Changing a minibinder against a fungal Rieske domain

The target was a Rieske domain-containing protein from the fungal order Sordariales, and the sequence used may be just one domain of it. The site was a patch of strands and loops, with hydrophobic side chains set among aspartates and arginines.

Target sequence: MNFLSAFRTPTRPEAQWFKVGLASSFPDLGLDEEDTHTLAHTRTCNANTSPGCKVFHVPKDDPSSGNEVPVPENEATGDMTDQVLVFQRKGTFHAIDHQCPHSSFPLSQGMPFDIEDFGIVLSAGITCPKHGWSFDLFSGRADRGNYRLKVWEVQLRDPADGALDKEVWVRRKQRMG

Starting binder, 71 residues: RSLEYYYEQYKYYKARGSEDAKESAKYYFRMYRFVRYARRRYLRKLLGEDNEEELEKEDEKEDKLDELELQ

Structure prediction before any mutation:
Amino acid sequence: MNFLSAFRTPTRPEAQWFKVGLASSFPDLGLDEEDTHTLAHTRTCNANTSPGCKVFHVPKDDPSSGNEVPVPENEATGDMTDQVLVFQRKGTFHAIDHQCPHSSFPLSQGMPFDIEDFGIVLSAGITCPKHGWSFDLFSGRADRGNYRLKVWEVQLRDPADGALDKEVWVRRKQRMG
Amino acid sequence: RSLEYYYEQYKYYKARGSEDAKESAKYYFRMYRFVRYARRRYLRKLLGEDNEEELEKEDEKEDKLDELELQ
Repeated sequence: MNFLSAFRTPTRPEAQWFKVGLASSFPDLGLDEEDTHTLAHTRTCNANTSPGCKVFHVPKDDPSSGNEVPVPENEATGDMTDQVLVFQRKGTFHAIDHQCPHSSFPLSQGMPFDIEDFGIVLSAGITCPKHGWSFDLFSGRADRGNYRLKVWEVQLRDPADGALDKEVWVRRKQRMG
Repeated sequence: RSLEYYYEQYKYYKARGSEDAKESAKYYFRMYRFVRYARRRYLRKLLGEDNEEELEKEDEKEDKLDELELQ
């Protein structure tokens, strides 16, 4: 082994994609102007109250071995490390760390909202009910403190069978440099 | 609501002295800051100048200015 090569920073492996399901399996949230429900207890198009999101455990070392896990009905008690929360709102798919970066509280219990300026929708956020911290769903920026919500990449793919539905794929963001 | 609304509400409550006013001032400054970050990203995207590393550096500069404002 070359002595100089022992001091090189290791190249980080590129994050692998994980399929979370078909786009049609995610209700399109926020079309009702009343934002009175959490992601976990969202009114769907059939007026039922049910989870409007999905949660997946996606191991860092083998994302393809991930699996869907139940959305907690209230405060979760298990380890939520490596869980991604996926939902569709106003036509946009979002994938974020399931646990609040401030308190580890499940963000599936959070309430999404529009971030507006002069009536123009600039972005969207989610409020964690534990301590009321809000995070931007695109940048991960918090409204206070220096905590950052990890936002995952989302990709819609055409299914191999030629159906009109889309496959939803997610992965952790890559950092080059 | 708007960025200017949040800042004006912050200034209004900051000028008062009660504990309730201090809590309101904190809330409005947090909302002002939150909308400010989102507006910058929105405008940069419209201009095709969307570089997240540069945006983060600008946010950090503004965070330091916010600390001075809140002193």

The binder's second helix lay across the site, with F34 against a largely hydrophobic patch around target F113 and F135. Its N-terminus met target D117 and F118, and its third helix offered acidic side chains to target R141 and R148. Nothing was tested at the bench, so all structures and effects on binding are model predictions. Each mutant was built on the working design, the best so far, and compared with it.

The first mutant was K64E, a charge reversal at a third-helix lysine that had no steady contact with the target. It ranked about the same and was not kept. The glutamate made no lasting contact either, which probably explains the indifference.

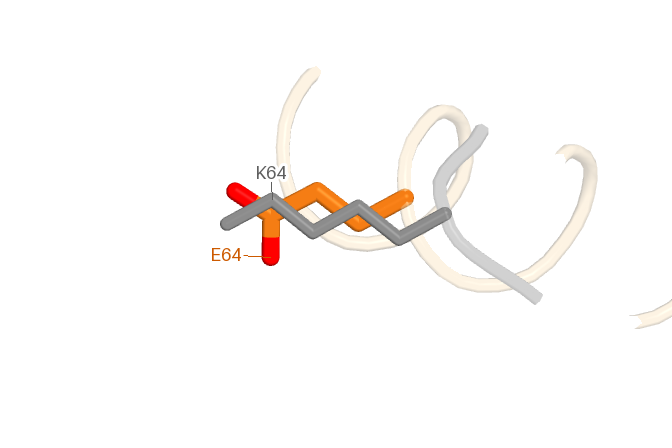
K64E, with no target residue near enough to draw; close-ups show the old side chain in gray, the new one in orange and target residues in blue. The close-ups each come from a single predicted structure, whose polar contacts are dashed; the description keeps to bonds found in a majority of the models.

Next came R30L+E56D. Binder R30 had rested against target R144 despite their like charges, and E56 had formed a salt bridge with target R148. The pair was predicted to be harmful. L30 lay against target D143 and R144, D56 kept the bridge, and binder K26 now sat near R144. Removing one apparent repulsion may have let in another, although neither change could be blamed alone.

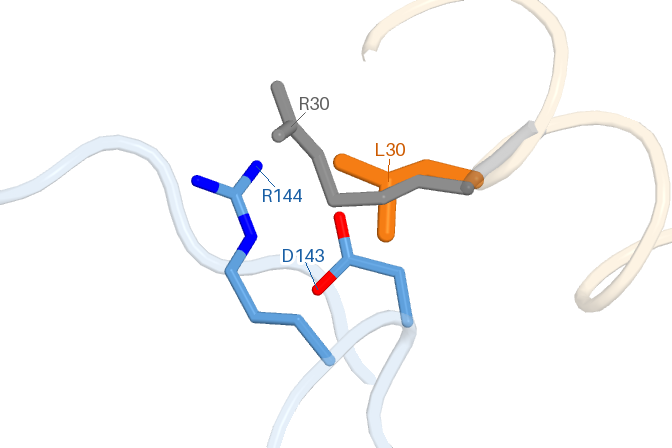
R30L beside target D143 and R144.

In R1K+Y37E, the terminal arginine had made a backbone-to-backbone hydrogen bond with target F118, while the second-helix tyrosine had leaned on target R141 and hydrogen-bonded to it. This mutant ranked better and became the working design. K1 kept the backbone bond, and E37 stayed against R141, now with a salt bridge. Position 37 seemed the likelier source of the gain, but the changes were not tested apart, and the new bridge need not have been the cause.

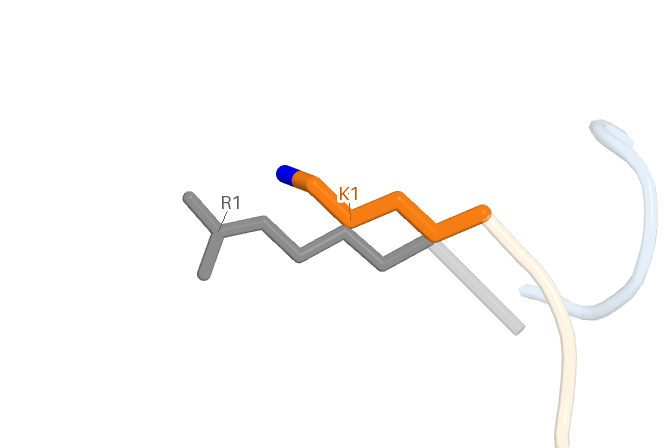
R1K, with no target residue close enough to be drawn.

L3A+D59F altered a first-helix leucine whose backbone bonded to target D117, and a third-helix aspartate that by now both touched target R141 and formed a salt bridge with it. Predicted binding was weaker. A3 preserved the backbone bond, but F59 found no steady partner, and binder K1 and R30 lost their contacts with target F118 and D143, respectively. The missing acid beside R141 was a plausible cause, though the shorter side chain at position 3 may have contributed.

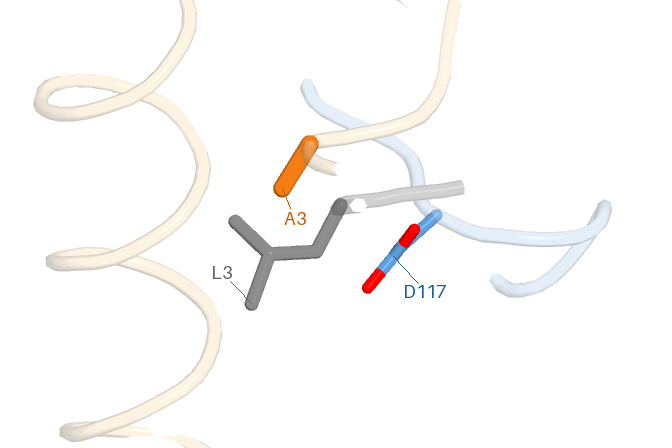
L3A next to target D117.

K1E reversed the charge of the terminal side chain, whose backbone had been bonded to target F118. The ranking hardly moved, and K1 stayed. E1 only grazed target D117 and F118, while binder Y42 gained contact with target I120. The terminal hydrogen bond was apparently dispensable.

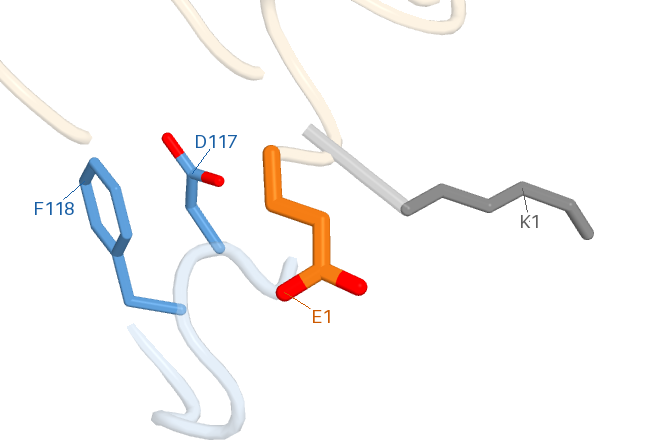
K1E near target D117 and F118, with the old binder laid onto the new pose.

Y32Q+D59F combined a change at a second-helix tyrosine lacking steady target contact with replacement of the aspartate paired with target R141. It was far inferior by the score. Neither new residue engaged the target, the pose shifted, and the binder's first three residues lost their hold on target D117 and F118. Beyond the lost salt bridge, removing the tyrosine might have disturbed the binder's own packing.

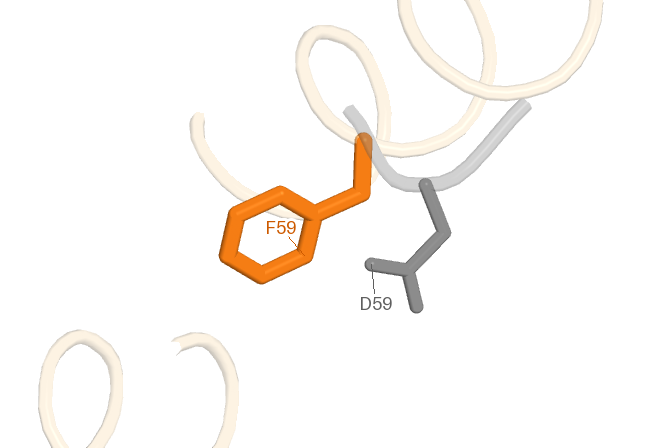
D59F, with the old binder laid onto the new pose and no target residue near enough to draw.

R30D put an acid in place of the binder arginine that lay against target D143 and R144. The mutant ranked worse. D30 scarcely reached either residue, binder R33 lost its hydrogen bond to the D143 backbone, and V35 came off target D117. Together with the earlier leucine mutant, this suggested that arginine's length and charge suited a loop holding an acid as well as a base.

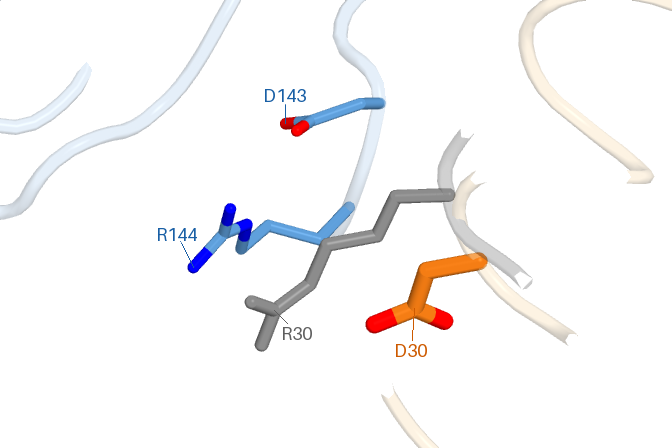
R30D with target D143 and R144.

R33E+D63H changed two charged residues near target R141. Binder R33 had been close to that like charge while bonding to the backbone of target D143, and D63 had made a salt bridge with R141. Predicted binding was much weaker. E33 had no steady contact, and H63 only brushed target R141 and G145. Small gains at binder L3 and R39 evidently did not make up for losing two polar anchors, whose separate worth this pair could not reveal.

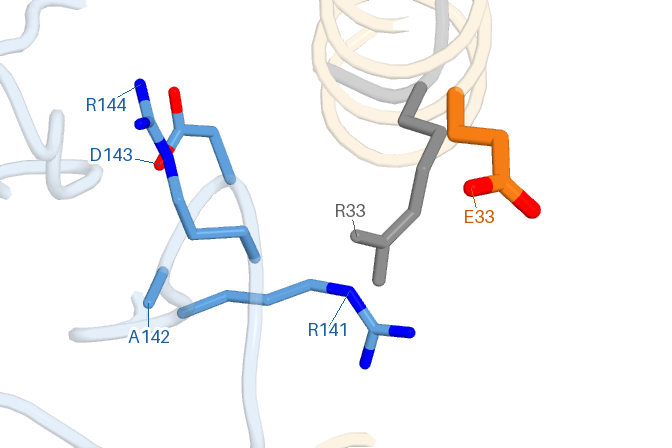
R33E by target R141, A142, D143 and R144.

S24I+K57E involved one position in the second helix and one in the third, neither in steady contact with the target. The pair was predicted to be harmless but brought no gain, and was set aside. Both new side chains also stayed clear of the interface, presumably why they mattered so little.

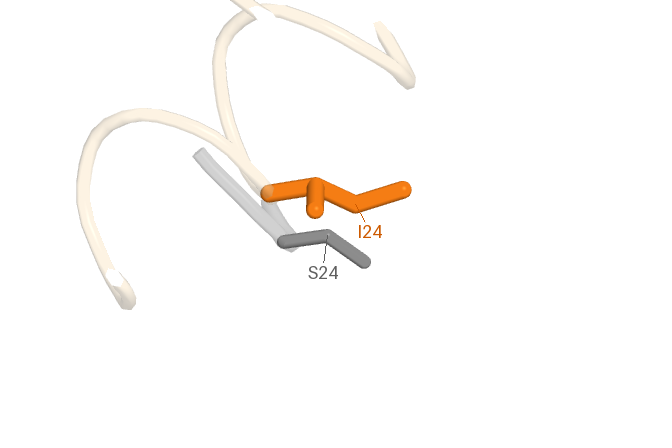
S24I, with no target residue close enough to appear.

F34Y+D59W enlarged two interface residues. Binder F34 had nestled among target F113, I115, S134, F135, D136, A142 and D143, and D59 had paired with target R141. This mutant ranked far worse. No reliable binding pose emerged, so its contacts could not be read. A hydroxyl may have fitted poorly in the snug site at position 34, and tryptophan could not supply the charge at 59, but both explanations were conjecture.

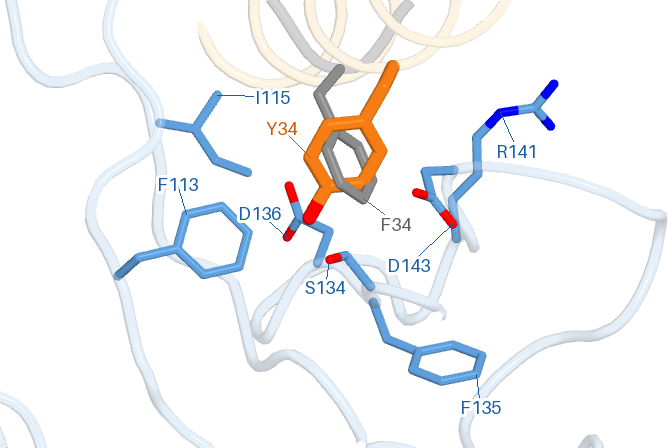
F34Y among target F113, I115, S134, F135, D136, R141 and D143.

In Y6H+E52M, the first-helix tyrosine had only skimmed target E116, and the third-helix glutamate had no steady contact. The result was inferior by the score. Neither new residue held the target, yet binder D59 and D63 both lost their salt bridges to target R141. Binder E37 gained a hydrogen bond to target S139 but also neared the like-charged D136, and binder R41 bonded to target S123. The lost bridges may account for the decline, though the contacts did not show how these changes disrupted them.

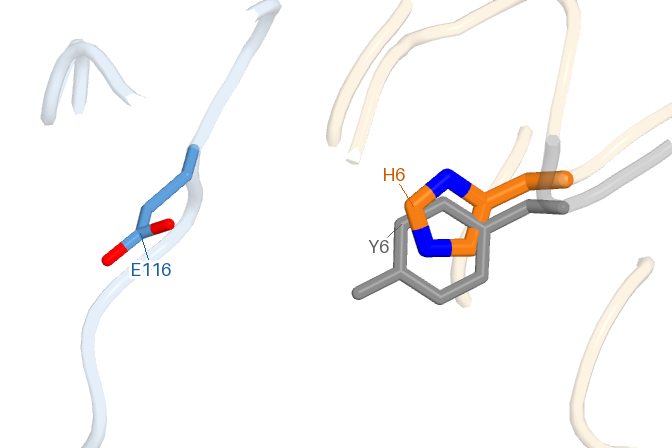
Y6H near target E116.

R33H on its own replaced the binder arginine that sat near target R141 and bonded to the D143 backbone. It was predicted to be very harmful. H33 made no steady contact, and farther along the helix, R39 lost its salt bridge to target D117. Histidine is shorter and mostly uncharged, and it probably could not reproduce arginine's bonding to the loop. This single change showed that R33 mattered despite its positive neighbour.

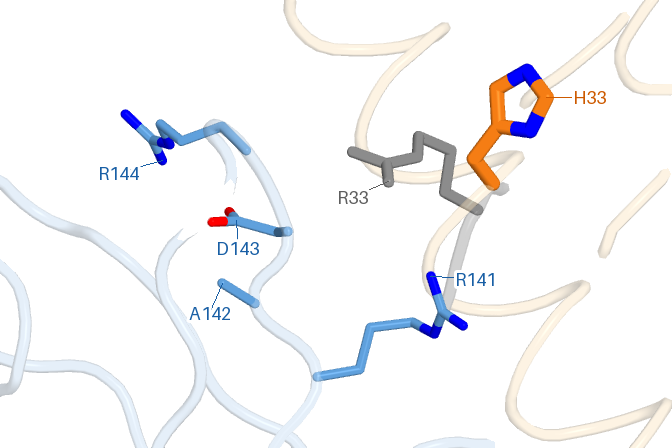
R33H beside target R141, A142, D143 and R144.

S2M lengthened an N-terminal residue that had rested on target F118. The score was essentially unchanged, so serine remained. M2 lay against target D117 and made a backbone hydrogen bond to it, binder K1 and R39 touched F118, and the backbone bonds of K1 and L3 disappeared. The terminus seemed to have traded one set of contacts for an equivalent one.

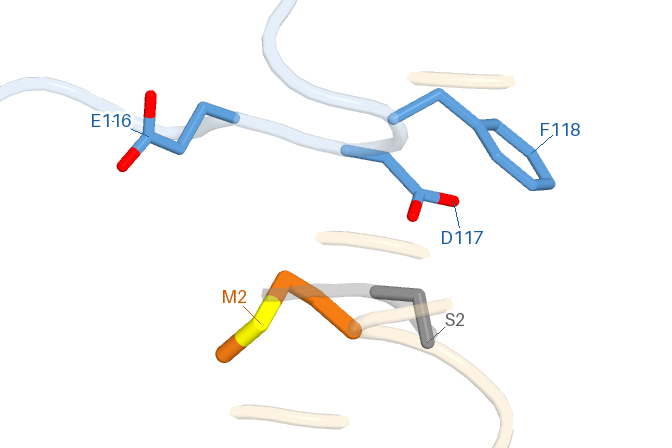
S2M with target E116, D117 and F118.

F34M swapped the ring lodged in the target's F113 and F135 patch for a flexible, unbranched side chain. Predicted binding was stronger, and this mutant became the working design. M34 kept contact with target F113, S134, F135, D136 and D143 but gave up I115 and A142. Binder R33 moved its hydrogen bond from the D143 backbone to those of A142 and G145, and settled against D143 and R144. The slimmer hydrophobic residue may have let its neighbour fit the loop more closely.

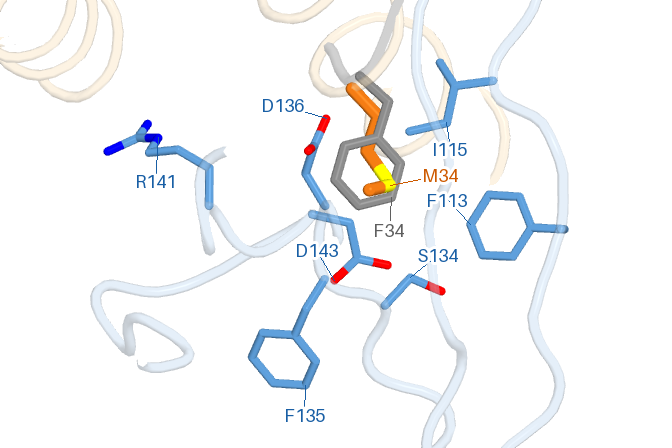
F34M among target F113, I115, S134, F135, D136, R141 and D143.

R33H+R39Q replaced two second-helix arginines. R33 had held the target loop from A142 to G145, while R39 had formed a salt bridge with target D117 and touched L122. The mutant ranked much worse. H33 hydrogen-bonded to target R141 and touched D143 but made no bonds to the loop backbone, and Q39 kept only a hydrogen bond to D117. Since R33H alone had been so costly, the extra cost of R39Q, if any, was unclear.

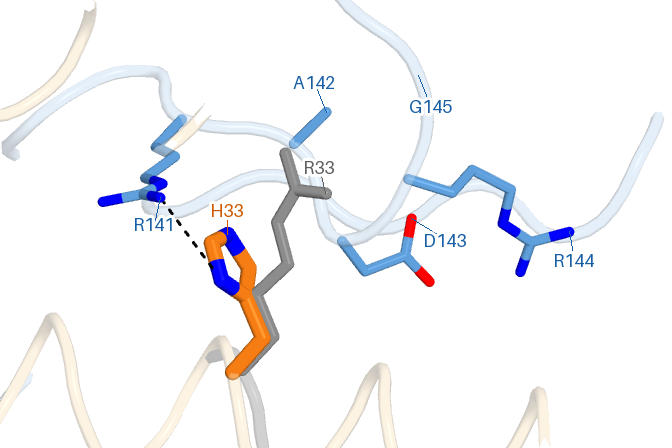
R33H against the target loop from R141 to G145.

R33Q+D59Q put neutral amides in place of the binder arginine bonded to that loop and the aspartate bridged to target R141. Predicted binding fell sharply. Q33 merely rested on R141, Q59 hardly reached target R148, and binder M34 slid from target F113 toward R141 and A142. Glutamine can form hydrogen bonds, but it apparently lacked the reach or charge these positions needed.

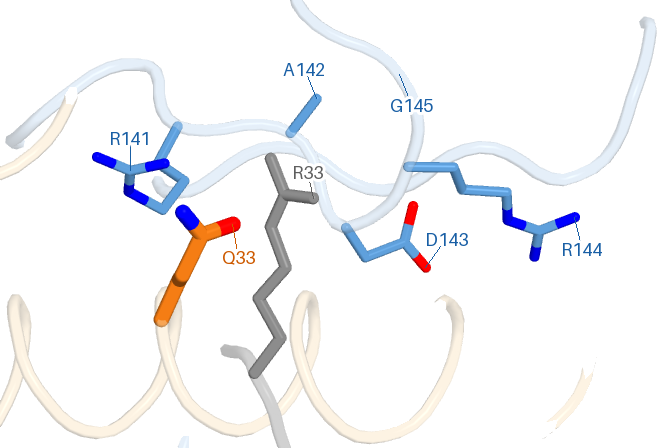
R33Q alongside target R141, A142, D143, R144 and G145.

E37D shortened the binder acid that lay on target R141 and formed a salt bridge with it. The change was predicted to be harmless, with no advantage over glutamate, and was not adopted. D37 retained both interactions, while binder D59 took over from E56 in pairing with target R148. Either length of acid seemed able to reach R141.

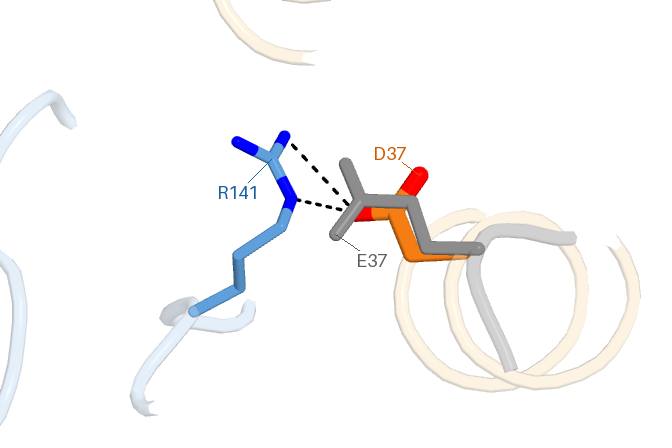
E37D next to target R141.

E37P removed the charge from that same partner of target R141 and put a proline in the helix. It ranked level with the working design, which was retained. P37 still touched R141 but had no salt bridge, and binder R33, M34 and R39 each shed some contact. The bridge at position 37 was therefore probably not essential, and the earlier gain may have owed more to removing the bulky tyrosine.

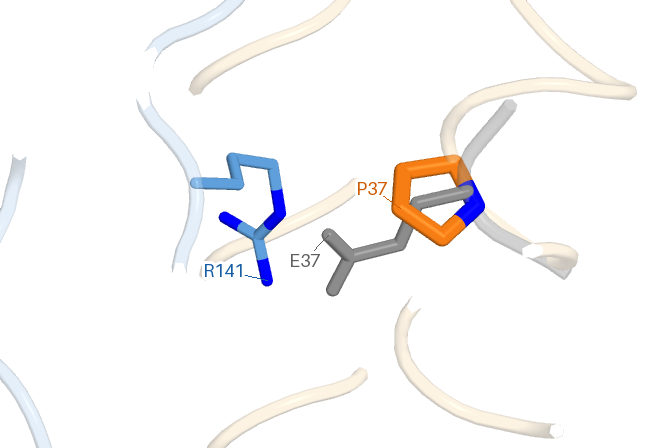
E37P next to target R141.

The best design overall carried R1K+F34M+Y37E. It ranked far better than the start, and its interface was predicted with confidence.

Final sequence: KSLEYYYEQYKYYKARGSEDAKESAKYYFRMYRMVREARRRYLRKLLGEDNEEELEKEDEKEDKLDELELQ

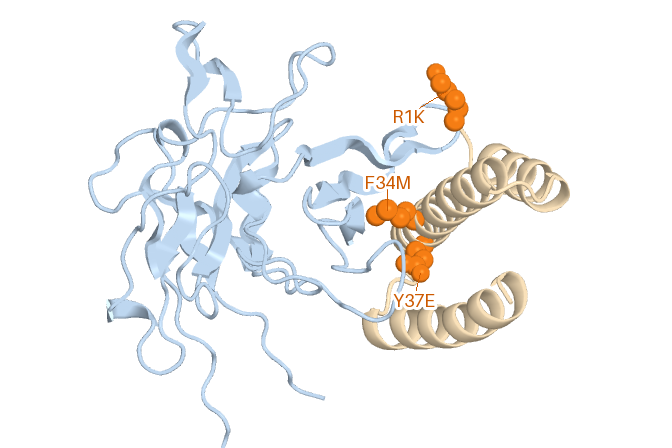
The final complex, with the target in pale blue, the binder in pale orange and the side chains that differ from the start as orange spheres.

For this target, the predictions favor an interface carried by the binder's second helix. Position 34 wants a hydrophobic side chain against target F113 and F135, with methionine preferred to phenylalanine. Position 33 wants arginine, bonding to the target backbone at A142 and G145, and arginine was also favored at 30, against target D143 and R144. Position 37 accepted glutamate, aspartate or proline beside target R141. Binder A38 and Y42 covered target L122, and R39 paired with target D117, though none was tested alone.

On the third helix, the predictions favor keeping acids at 59 and 63 for target R141, with the caveat that these were only changed alongside other positions. Binder E56 supplied a further acid for target R148. The first two residues, and positions 24, 57 and 64 away from the interface, tolerated the changes tried but offered no clear gain by themselves. The main things to avoid are aromatic or neutral replacements for D59, added bulk at 34 together with 59, and removing R30 or R33 merely because a target arginine lies nearby.